# Mutating a nanobody against ribonuclease VapC

The target is ribonuclease VapC from Alphaproteobacteria.

Target sequence: MIVDTNVLVRAWSGDDERQALQARSQITAAERVFVSNTALCEFVWVARQIYRQKRVDIAQAIRLLIADERIIVDRPAIEEGLAFLDAGGDFADGVIEFEGRKLGGDTFVTFDKRAASIIRAKGRECVLLSAD

Starting nanobody, numbered sequentially along its chain: QVQLVETGGGLVQPGGSLRLSCTASGFTLGDYLMYWVRQAPGKGLEWLSEITPYFGHTSYADSVKGRFTISRDNAKNTLYLQMNSLQPDDTAVYFCAKEEGAWGFYSGDFDYWGQGTQVTVSS

The predicted pose of the binder on its target:
Amino acid sequence: MIVDTNVLVRAWSGDDERQALQARSQITAAERVFVSNTALCEFVWVARQIYRQKRVDIAQAIRLLIADERIIVDRPAIEEGLAFLDAGGDFADGVIEFEGRKLGGDTFVTFDKRAASIIRAKGRECVLLSAD
Amino acid sequence: QVQLVETGGGLVQPGGSLRLSCTASGFTLGDYLMYWVRQAPGKGLEWLSEITPYFGHTSYADSVKGRFTISRDNAKNTLYLQMNSLQPDDTAVYFCAKEEGAWGFYSGDFDYWGQGTQVTVSS
Repeated sequence: MIVDTNVLVRAWSGDDERQALQARSQITAAERVFVSNTALCEFVWVARQIYRQKRVDIAQAIRLLIADERIIVDRPAIEEGLAFLDAGGDFADGVIEFEGRKLGGDTFVTFDKRAASIIRAKGRECVLLSAD
Repeated sequence: QVQLVETGGGLVQPGGSLRLSCTASGFTLGDYLMYWVRQAPGKGLEWLSEITPYFGHTSYADSVKGRFTISRDNAKNTLYLQMNSLQPDDTAVYFCAKEEGAWGFYSGDFDYWGQGTQVTVSS
């Protein structure tokens, strides 16, 4: 079973009782549930921007999700995203940097000062671009 | 170790009120779906109410809607059931329960239950 972002959001938020029950029931019944990097990045964006949730609370929710052995994710990518949340950055930047490294890239290029600081603190190559 | 301890049961007259408490240990109550069930003498289990993780959306069985209110205090790691307008057919053992899985996911084999508290409604 492959779930989209809205299935995750409905199960997590419970805003629509029927859709939350349907999402939870489908995932409960499955032997394996595949959650893509794209779906999790979008989930975090929704939780941050629409639901105004704190980074620490989103990180805990994701940690509880992936603790279920039936939930199949790209764990190294998700751990990088979680590390960015823990450091006050964006989850997607950690996933993007990991995916680029997995493809063979070695230098993260960004306009985001916080993302650059986080990458450099890990001892990785980063170029911070500035409009100034 | 996951533990759930129900308190607040007792004898009450028809029309009366009780507040049940369920103190949790070994886990953070607000991260899981929590629910109340009861078992009346000679009957099966009846689901009464649940509260979702994180945002705390509540649902009720028709038999108790408008009379019972589920709530939680995450600082005390405690679940509550406020029961108003109690009637003799509300007499039962009341249990709080935790779904095993995060986000309301569960296998059914891993739900954790308290030992229950007796509520008796009698004139």

Nothing here is measured in a lab: both the structures and the effect of each mutation are computed predictions.

## 1. Glu50Gln/Phe55Val

Should I worry that Glu50Gln/Phe55Val might wreck binding?

No, predicted binding stays about the same, and the starting design remains the best so far. In the binder's CDR2, Val55 keeps phenylalanine's packing against target Trp12, Ser13 and Tyr51 but no longer reaches Gln53. A hydrogen bond to the target's Ser13 backbone passes from binder His57 to Thr52. Neither residue at position 50 makes steady contact.

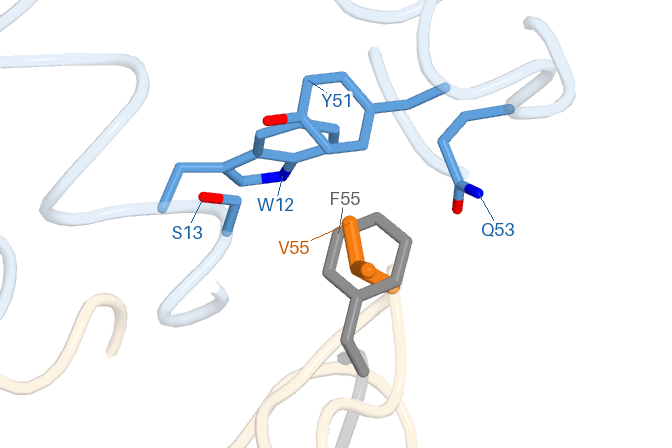
Phe55Val beside target Trp12, Ser13, Tyr51 and Gln53, with the old side chain gray, the new one orange and target residues blue. Dashes in these pictures mark polar contacts in a single prediction; the text counts only contacts that most of the models share.

## 2. Asp31Gly

Is there any binding benefit from Asp31Gly?

None; it is predicted to be a serious liability. Asp31 in CDR1 rests against target Leu64, and the mutant cannot be placed reliably on the target. Glycine removes the side chain and may also loosen the loop.

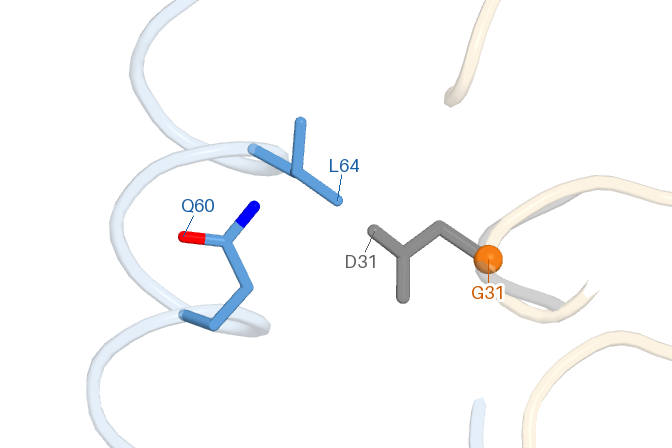
Asp31Gly laid onto the earlier design's pose, near target Gln60 and Leu64.

## 3. Tyr32Ser/Tyr106Trp

Is it true that Tyr32Ser/Tyr106Trp would impair recognition of the target?

True, predicted recognition is badly impaired. Tyr32 in CDR1 only grazes target Leu64, while Tyr106 in CDR3 makes a backbone hydrogen bond to target Thr28. The mutant has no dependable binding pose, and those modest contacts do not explain so large a loss.

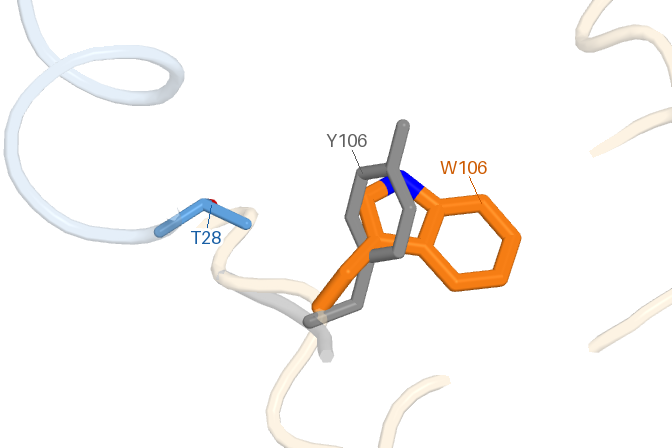
Tyr106Trp beside target Thr28.

## 4. Glu50Tyr/Phe105Tyr

Does Glu50Tyr/Phe105Tyr hurt or help binding?

It hurts predicted binding greatly, leaving the pose uncertain. Phe105 in CDR3 lies against target Ala11, Arg24, Ile27 and Leu65, a largely nonpolar patch that may not welcome a hydroxyl. Binder Glu50 has no steady contact, but a bulky ring there could also be responsible.

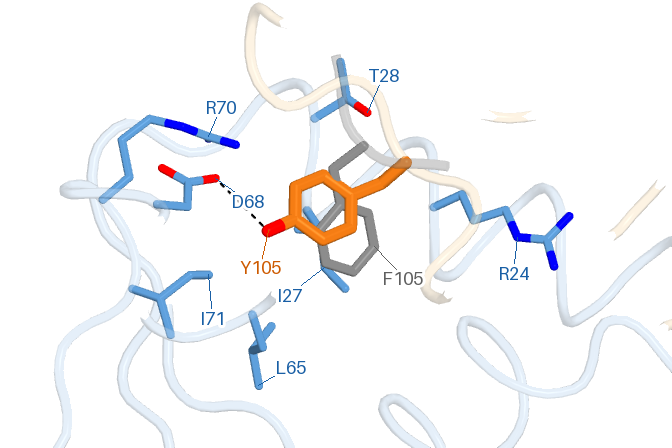
Phe105Tyr among target residues including Arg24, Ile27 and Leu65.

## 5. Trp103Phe

Is there any binding penalty from Trp103Phe?

Yes, a heavy predicted penalty. Trp103 in CDR3 nestles among target Leu8, Trp12, Phe43, Ala61 and Leu65 and hydrogen-bonds to the Ala61 backbone. Phenylalanine is smaller and lacks the ring NH for that bond, which may be why no convincing complex emerges.

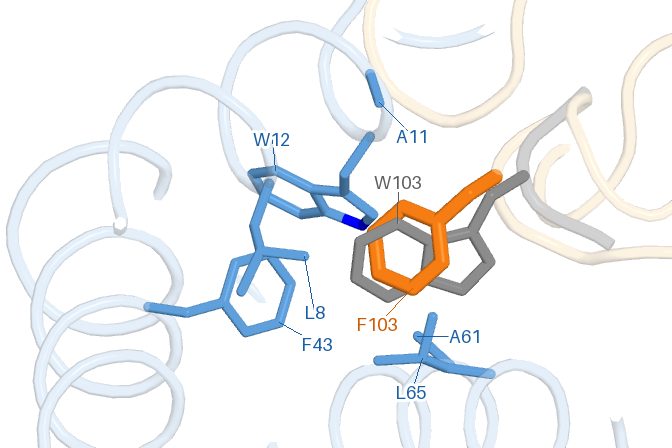
Trp103Phe amid target Leu8, Trp12, Phe43, Ala61 and Leu65.

## 6. Tyr54Ile/Trp103Met

Does Tyr54Ile/Trp103Met make the binder less effective?

Yes, it is predicted to bind less well, and its placement is uncertain. Tyr54 in CDR2 leans on target Trp12 and Ala61, which also line the pocket for binder Trp103. Both replacements are hydrophobic, so ring shape or the tryptophan's hydrogen bond may matter, though the two mutations cannot be separated.

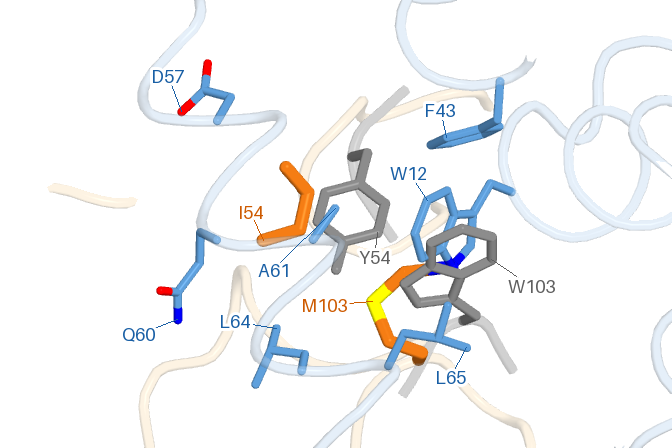
Tyr54Ile/Trp103Met near target Trp12, Phe43, Ala61 and Leu65.

## 7. Tyr54Phe

Should I be concerned that Tyr54Phe could ruin binding?

No, it is predicted to enhance binding greatly, and this mutant becomes the best design so far. Phe54 sits against target Trp12 and Ala61 just as tyrosine does, so the contacts do not explain the gain. Possibly the hydroxyl is costly to strip of water beside these nonpolar residues.

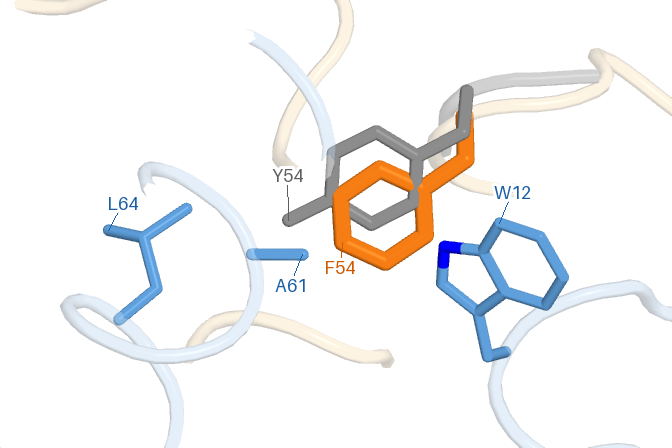
Tyr54Phe beside target Trp12, Ala61 and Leu64.

## 8. Phe55Val/Ser107Val

Does Phe55Val/Ser107Val bring any binding benefit?

Yes, a predicted benefit, and both mutations are carried forward. Val55 again keeps target Trp12, Ser13 and Tyr51 and gives up Gln53, while CDR3 position 107 has no steady contact before or after.

Elsewhere, binder Glu50 gains a salt bridge with target Arg24, binder Asp31 moves from target Leu64 to Gln60, and binder Tyr32 settles against that leucine. Binder Phe54 loses target Trp12, and binder His57 loses its bond to the target's Ser13 backbone. The gain may come from this resettling, and neither mutation can take sole credit.

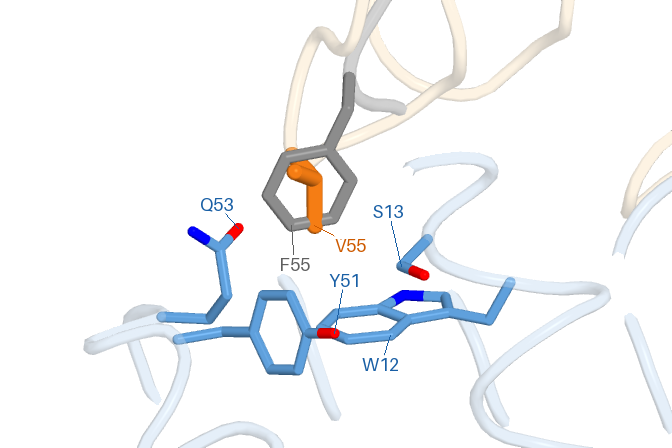
Phe55Val with target Trp12, Ser13, Tyr51 and Gln53.

## 9. Ala102Leu/Tyr106Thr

Ala102Leu/Tyr106Thr would impair recognition of the target: true or not?

True, predicted recognition falls sharply and no reliable pose remains. In CDR3, Ala102 touches target Leu64, and Tyr106 now only brushes target Thr28. Leucine might crowd the interface, or threonine might reshape the loop.

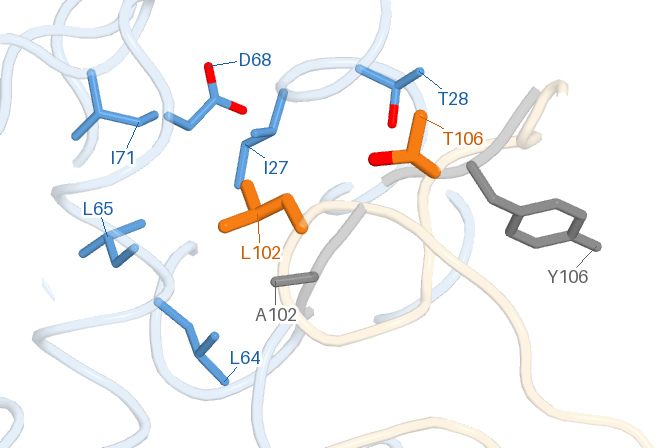
Ala102Leu/Tyr106Thr near target Ile27, Thr28, Leu64 and Leu65.

## 10. Thr52Asn

Would Thr52Asn hurt or help the binder?

It helps predicted binding and joins the best design so far. Thr52 in CDR2 touches target Ser13 and hydrogen-bonds to its backbone. Asn52 keeps both interactions and also bonds to the target's Trp12 backbone, so its amide probably suits the exposed end of this helix.

Binder Asp31 and Phe54 regain target Leu64 and Trp12, respectively. Phe54 also leaves target Asp57 and Gln60, and binder Trp103 loses a backbone hydrogen bond to target Arg24.

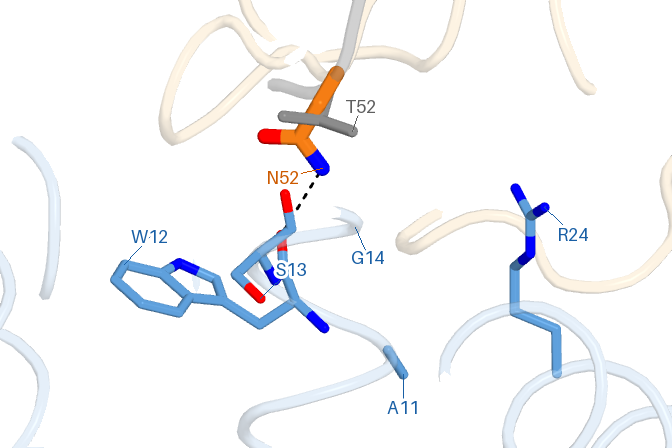
Thr52Asn beside target Ala11, Trp12, Ser13, Gly14 and Arg24.

## 11. Ala102Ile/Phe105Ala

Does Ala102Ile/Phe105Ala carry a binding penalty?

Yes, a penalty is predicted. Shrinking binder Phe105 gives up target Ala11, Ile27 and Leu65, leaving only Arg24. Binder Ile102 trades alanine's contact with target Leu64 for Arg24, Ile27 and Leu65, but apparently cannot stand in for the ring. Binder His57 also rearranges, losing its packing and bonding to target Asp15 instead of Glu17.

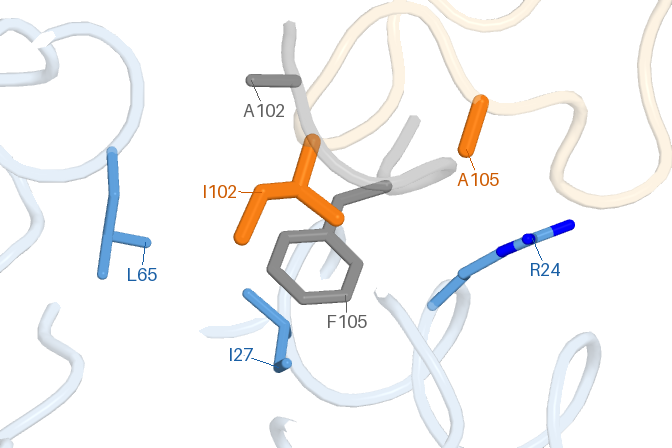
Ala102Ile/Phe105Ala near target Arg24, Ile27 and Leu65, with the old binder laid onto the new pose.

## 12. Glu50Arg/Gly104Ser

Is the binder less effective with Glu50Arg/Gly104Ser?

Yes, it is predicted to be far less effective, with no trustworthy pose. Binder Glu50 forms a salt bridge with target Arg24, which an arginine would probably repel. Gly104 in CDR3 skims the same target residue, so adding a side chain there may contribute.

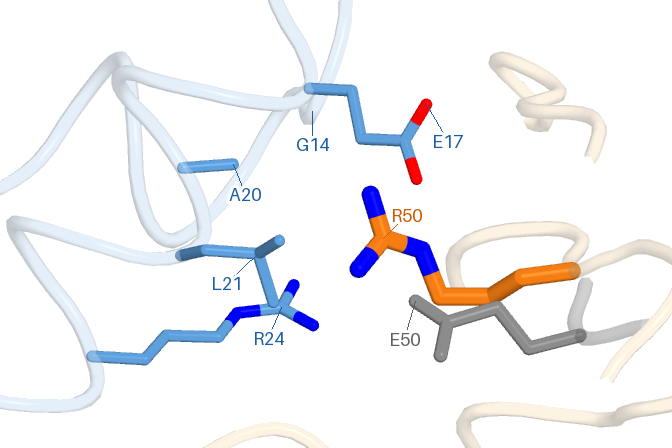
Glu50Arg near target Glu17, Leu21 and Arg24.

## 13. His57Arg

I'm worried His57Arg might wreck binding. Should I be?

Yes, binding is predicted to worsen greatly. His57 in CDR2 lies along target Gly14 and Asp15, hydrogen-bonding to the Gly14 backbone and to Glu17. Arginine keeps only the Asp15 contact, and binder Ser59 also loses its bond to target Glu17. Fit seems to matter more than positive charge at this acidic spot.

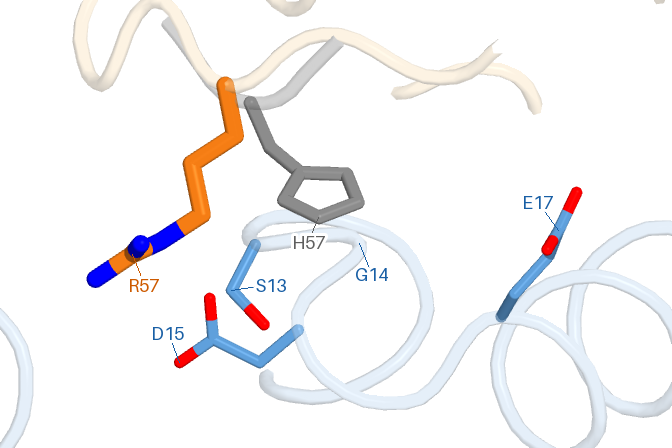
His57Arg beside target Ser13, Gly14, Asp15 and Glu17.

## 14. His57Leu/Gly104Asp

Does binding gain anything from His57Leu/Gly104Asp?

No, the pair is a major predicted liability and leaves the complex unresolved. Leucine's side chain cannot make histidine's hydrogen bonds to target Gly14 and Glu17. Aspartate might attract target Arg24, but it could also strain CDR3, so either mutation may be at fault.

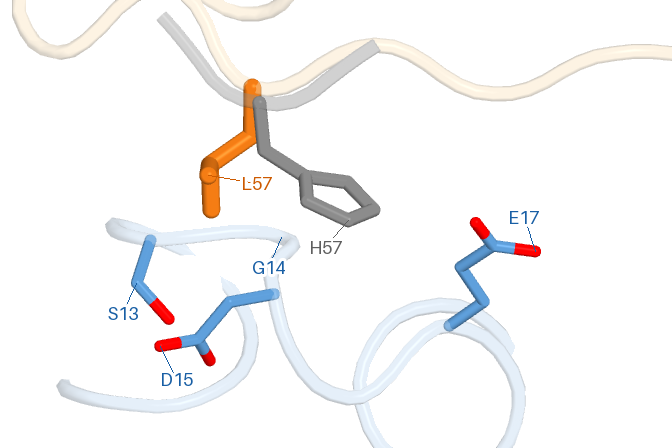
His57Leu laid onto the earlier design's pose, near target Gly14, Asp15 and Glu17.

## 15. Val55Leu

Is it fair to say that Val55Leu would impair recognition?

It is: predicted recognition suffers badly. Leu55 keeps target Trp12, Ser13 and Tyr51 and adds Gln53. However, binder Asn52 and His57 lose their respective hydrogen bonds to target Ser13 and Glu17, and binder Asp31 leaves target Leu64. Leucine's shape may displace its neighbors. Size alone is an unlikely explanation, since the larger phenylalanine is tolerated in earlier designs.

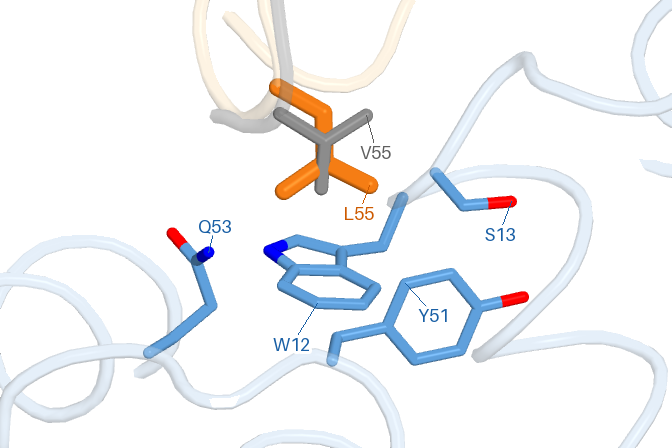
Val55Leu beside target Trp12, Ser13, Tyr51 and Gln53.

## 16. Phe54Gly

Does Phe54Gly help binding or hurt it?

It hurts predicted binding severely. The ring covers target Trp12, Ala61 and Leu64, whereas glycine merely grazes target Gln53. Binder Asn52 also exchanges its bonds to the target's Trp12 and Ser13 backbone for one to Arg24. The ring probably both buries nonpolar surface and holds CDR2 in position.

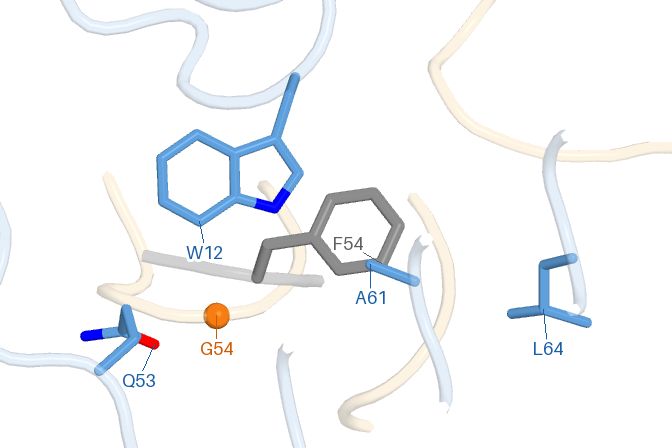
Phe54Gly near target Trp12, Gln53, Ala61 and Leu64.

## 17. Gly104Lys

Is there a binding cost to Gly104Lys?

Yes, a large predicted cost, with no credible pose. Binder Gly104 lightly touches target Arg24, so lysine would bring bulk and like charge to that spot. The loop may also depend on glycine's backbone flexibility.

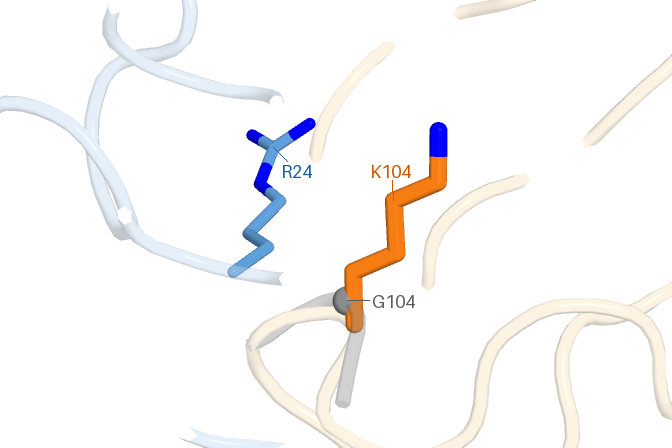
Gly104Lys beside target Arg24.

## 18. Leu33Ala/Phe54Trp

Does Leu33Ala/Phe54Trp leave the binder less effective?

No, it is predicted to be more effective, and both mutations are kept. Trp54 retains target Trp12, Ala61 and Leu64 and extends to Gln60. In CDR1, Ala33 gives up leucine's faint contact with target Arg24. Binder Ser59 loses its bond to target Glu17, and binder Phe105 leaves target Ala11 and Arg24. The broader ring may outweigh these losses, though the alanine could also contribute.

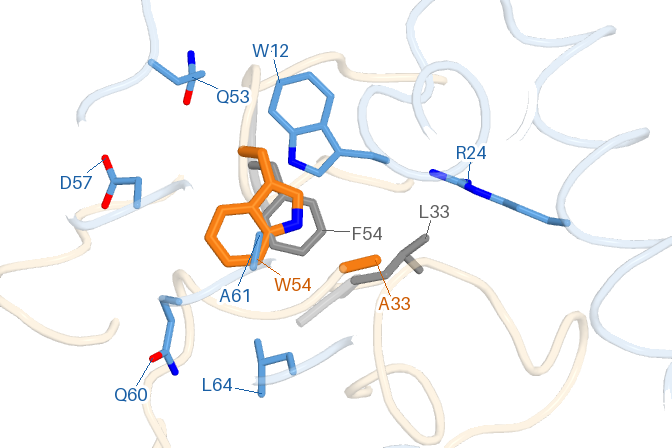
Leu33Ala/Phe54Trp near target Trp12, Arg24, Gln60, Ala61 and Leu64.

## What does this target want from a binder?

The best design overall is mutant 18, which carries Leu33Ala/Thr52Asn/Tyr54Trp/Phe55Val/Ser107Val and is predicted to bind far better than the start.

Final sequence: QVQLVETGGGLVQPGGSLRLSCTASGFTLGDYAMYWVRQAPGKGLEWLSEINPWVGHTSYADSVKGRFTISRDNAKNTLYLQMNSLQPDDTAVYFCAKEEGAWGFYVGDFDYWGQGTQVTVSS

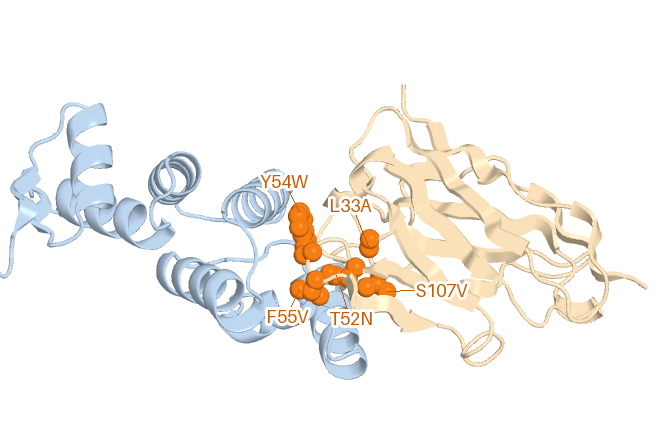
The whole final complex, with the target pale blue, the binder pale orange and side chains that differ from the start as orange spheres.

The predictions favor aromatic side chains against the target's nonpolar helical surface. Binder Trp103 fills the pocket of target Leu8, Trp12, Phe43, Ala61 and Leu65 and bonds to the Ala61 backbone. Binder position 54 does best with phenylalanine or tryptophan, the latter tried only alongside Ala33. Binder Phe105 covers target Ile27, Leu65 and Ile71 in the final complex, and a compact Val55 suits target Trp12, Ser13 and Tyr51.

Around this core, the predictions favor well-matched polar groups: binder Asn52 for the target's Trp12 and Ser13 backbone, His57 for the target's Gly14 to Glu17 stretch, and Asp31 beside target Gln60 and Leu64. Binder Glu50 pairs with target Arg24, and binder Tyr106 bonds to target Asp68 and Arg70, though neither is mutated alone.

They disfavor glycine at binder positions 31 and 54, a hydroxyl on the ring at 54, leucine at 55, arginine at 57 and smaller side chains at 103. Every mutant that replaces binder Ala102, Gly104 or Phe105 also fares worse, although among those mutations only Gly104Lys is isolated. Added positive charge near target Arg24 appears best avoided.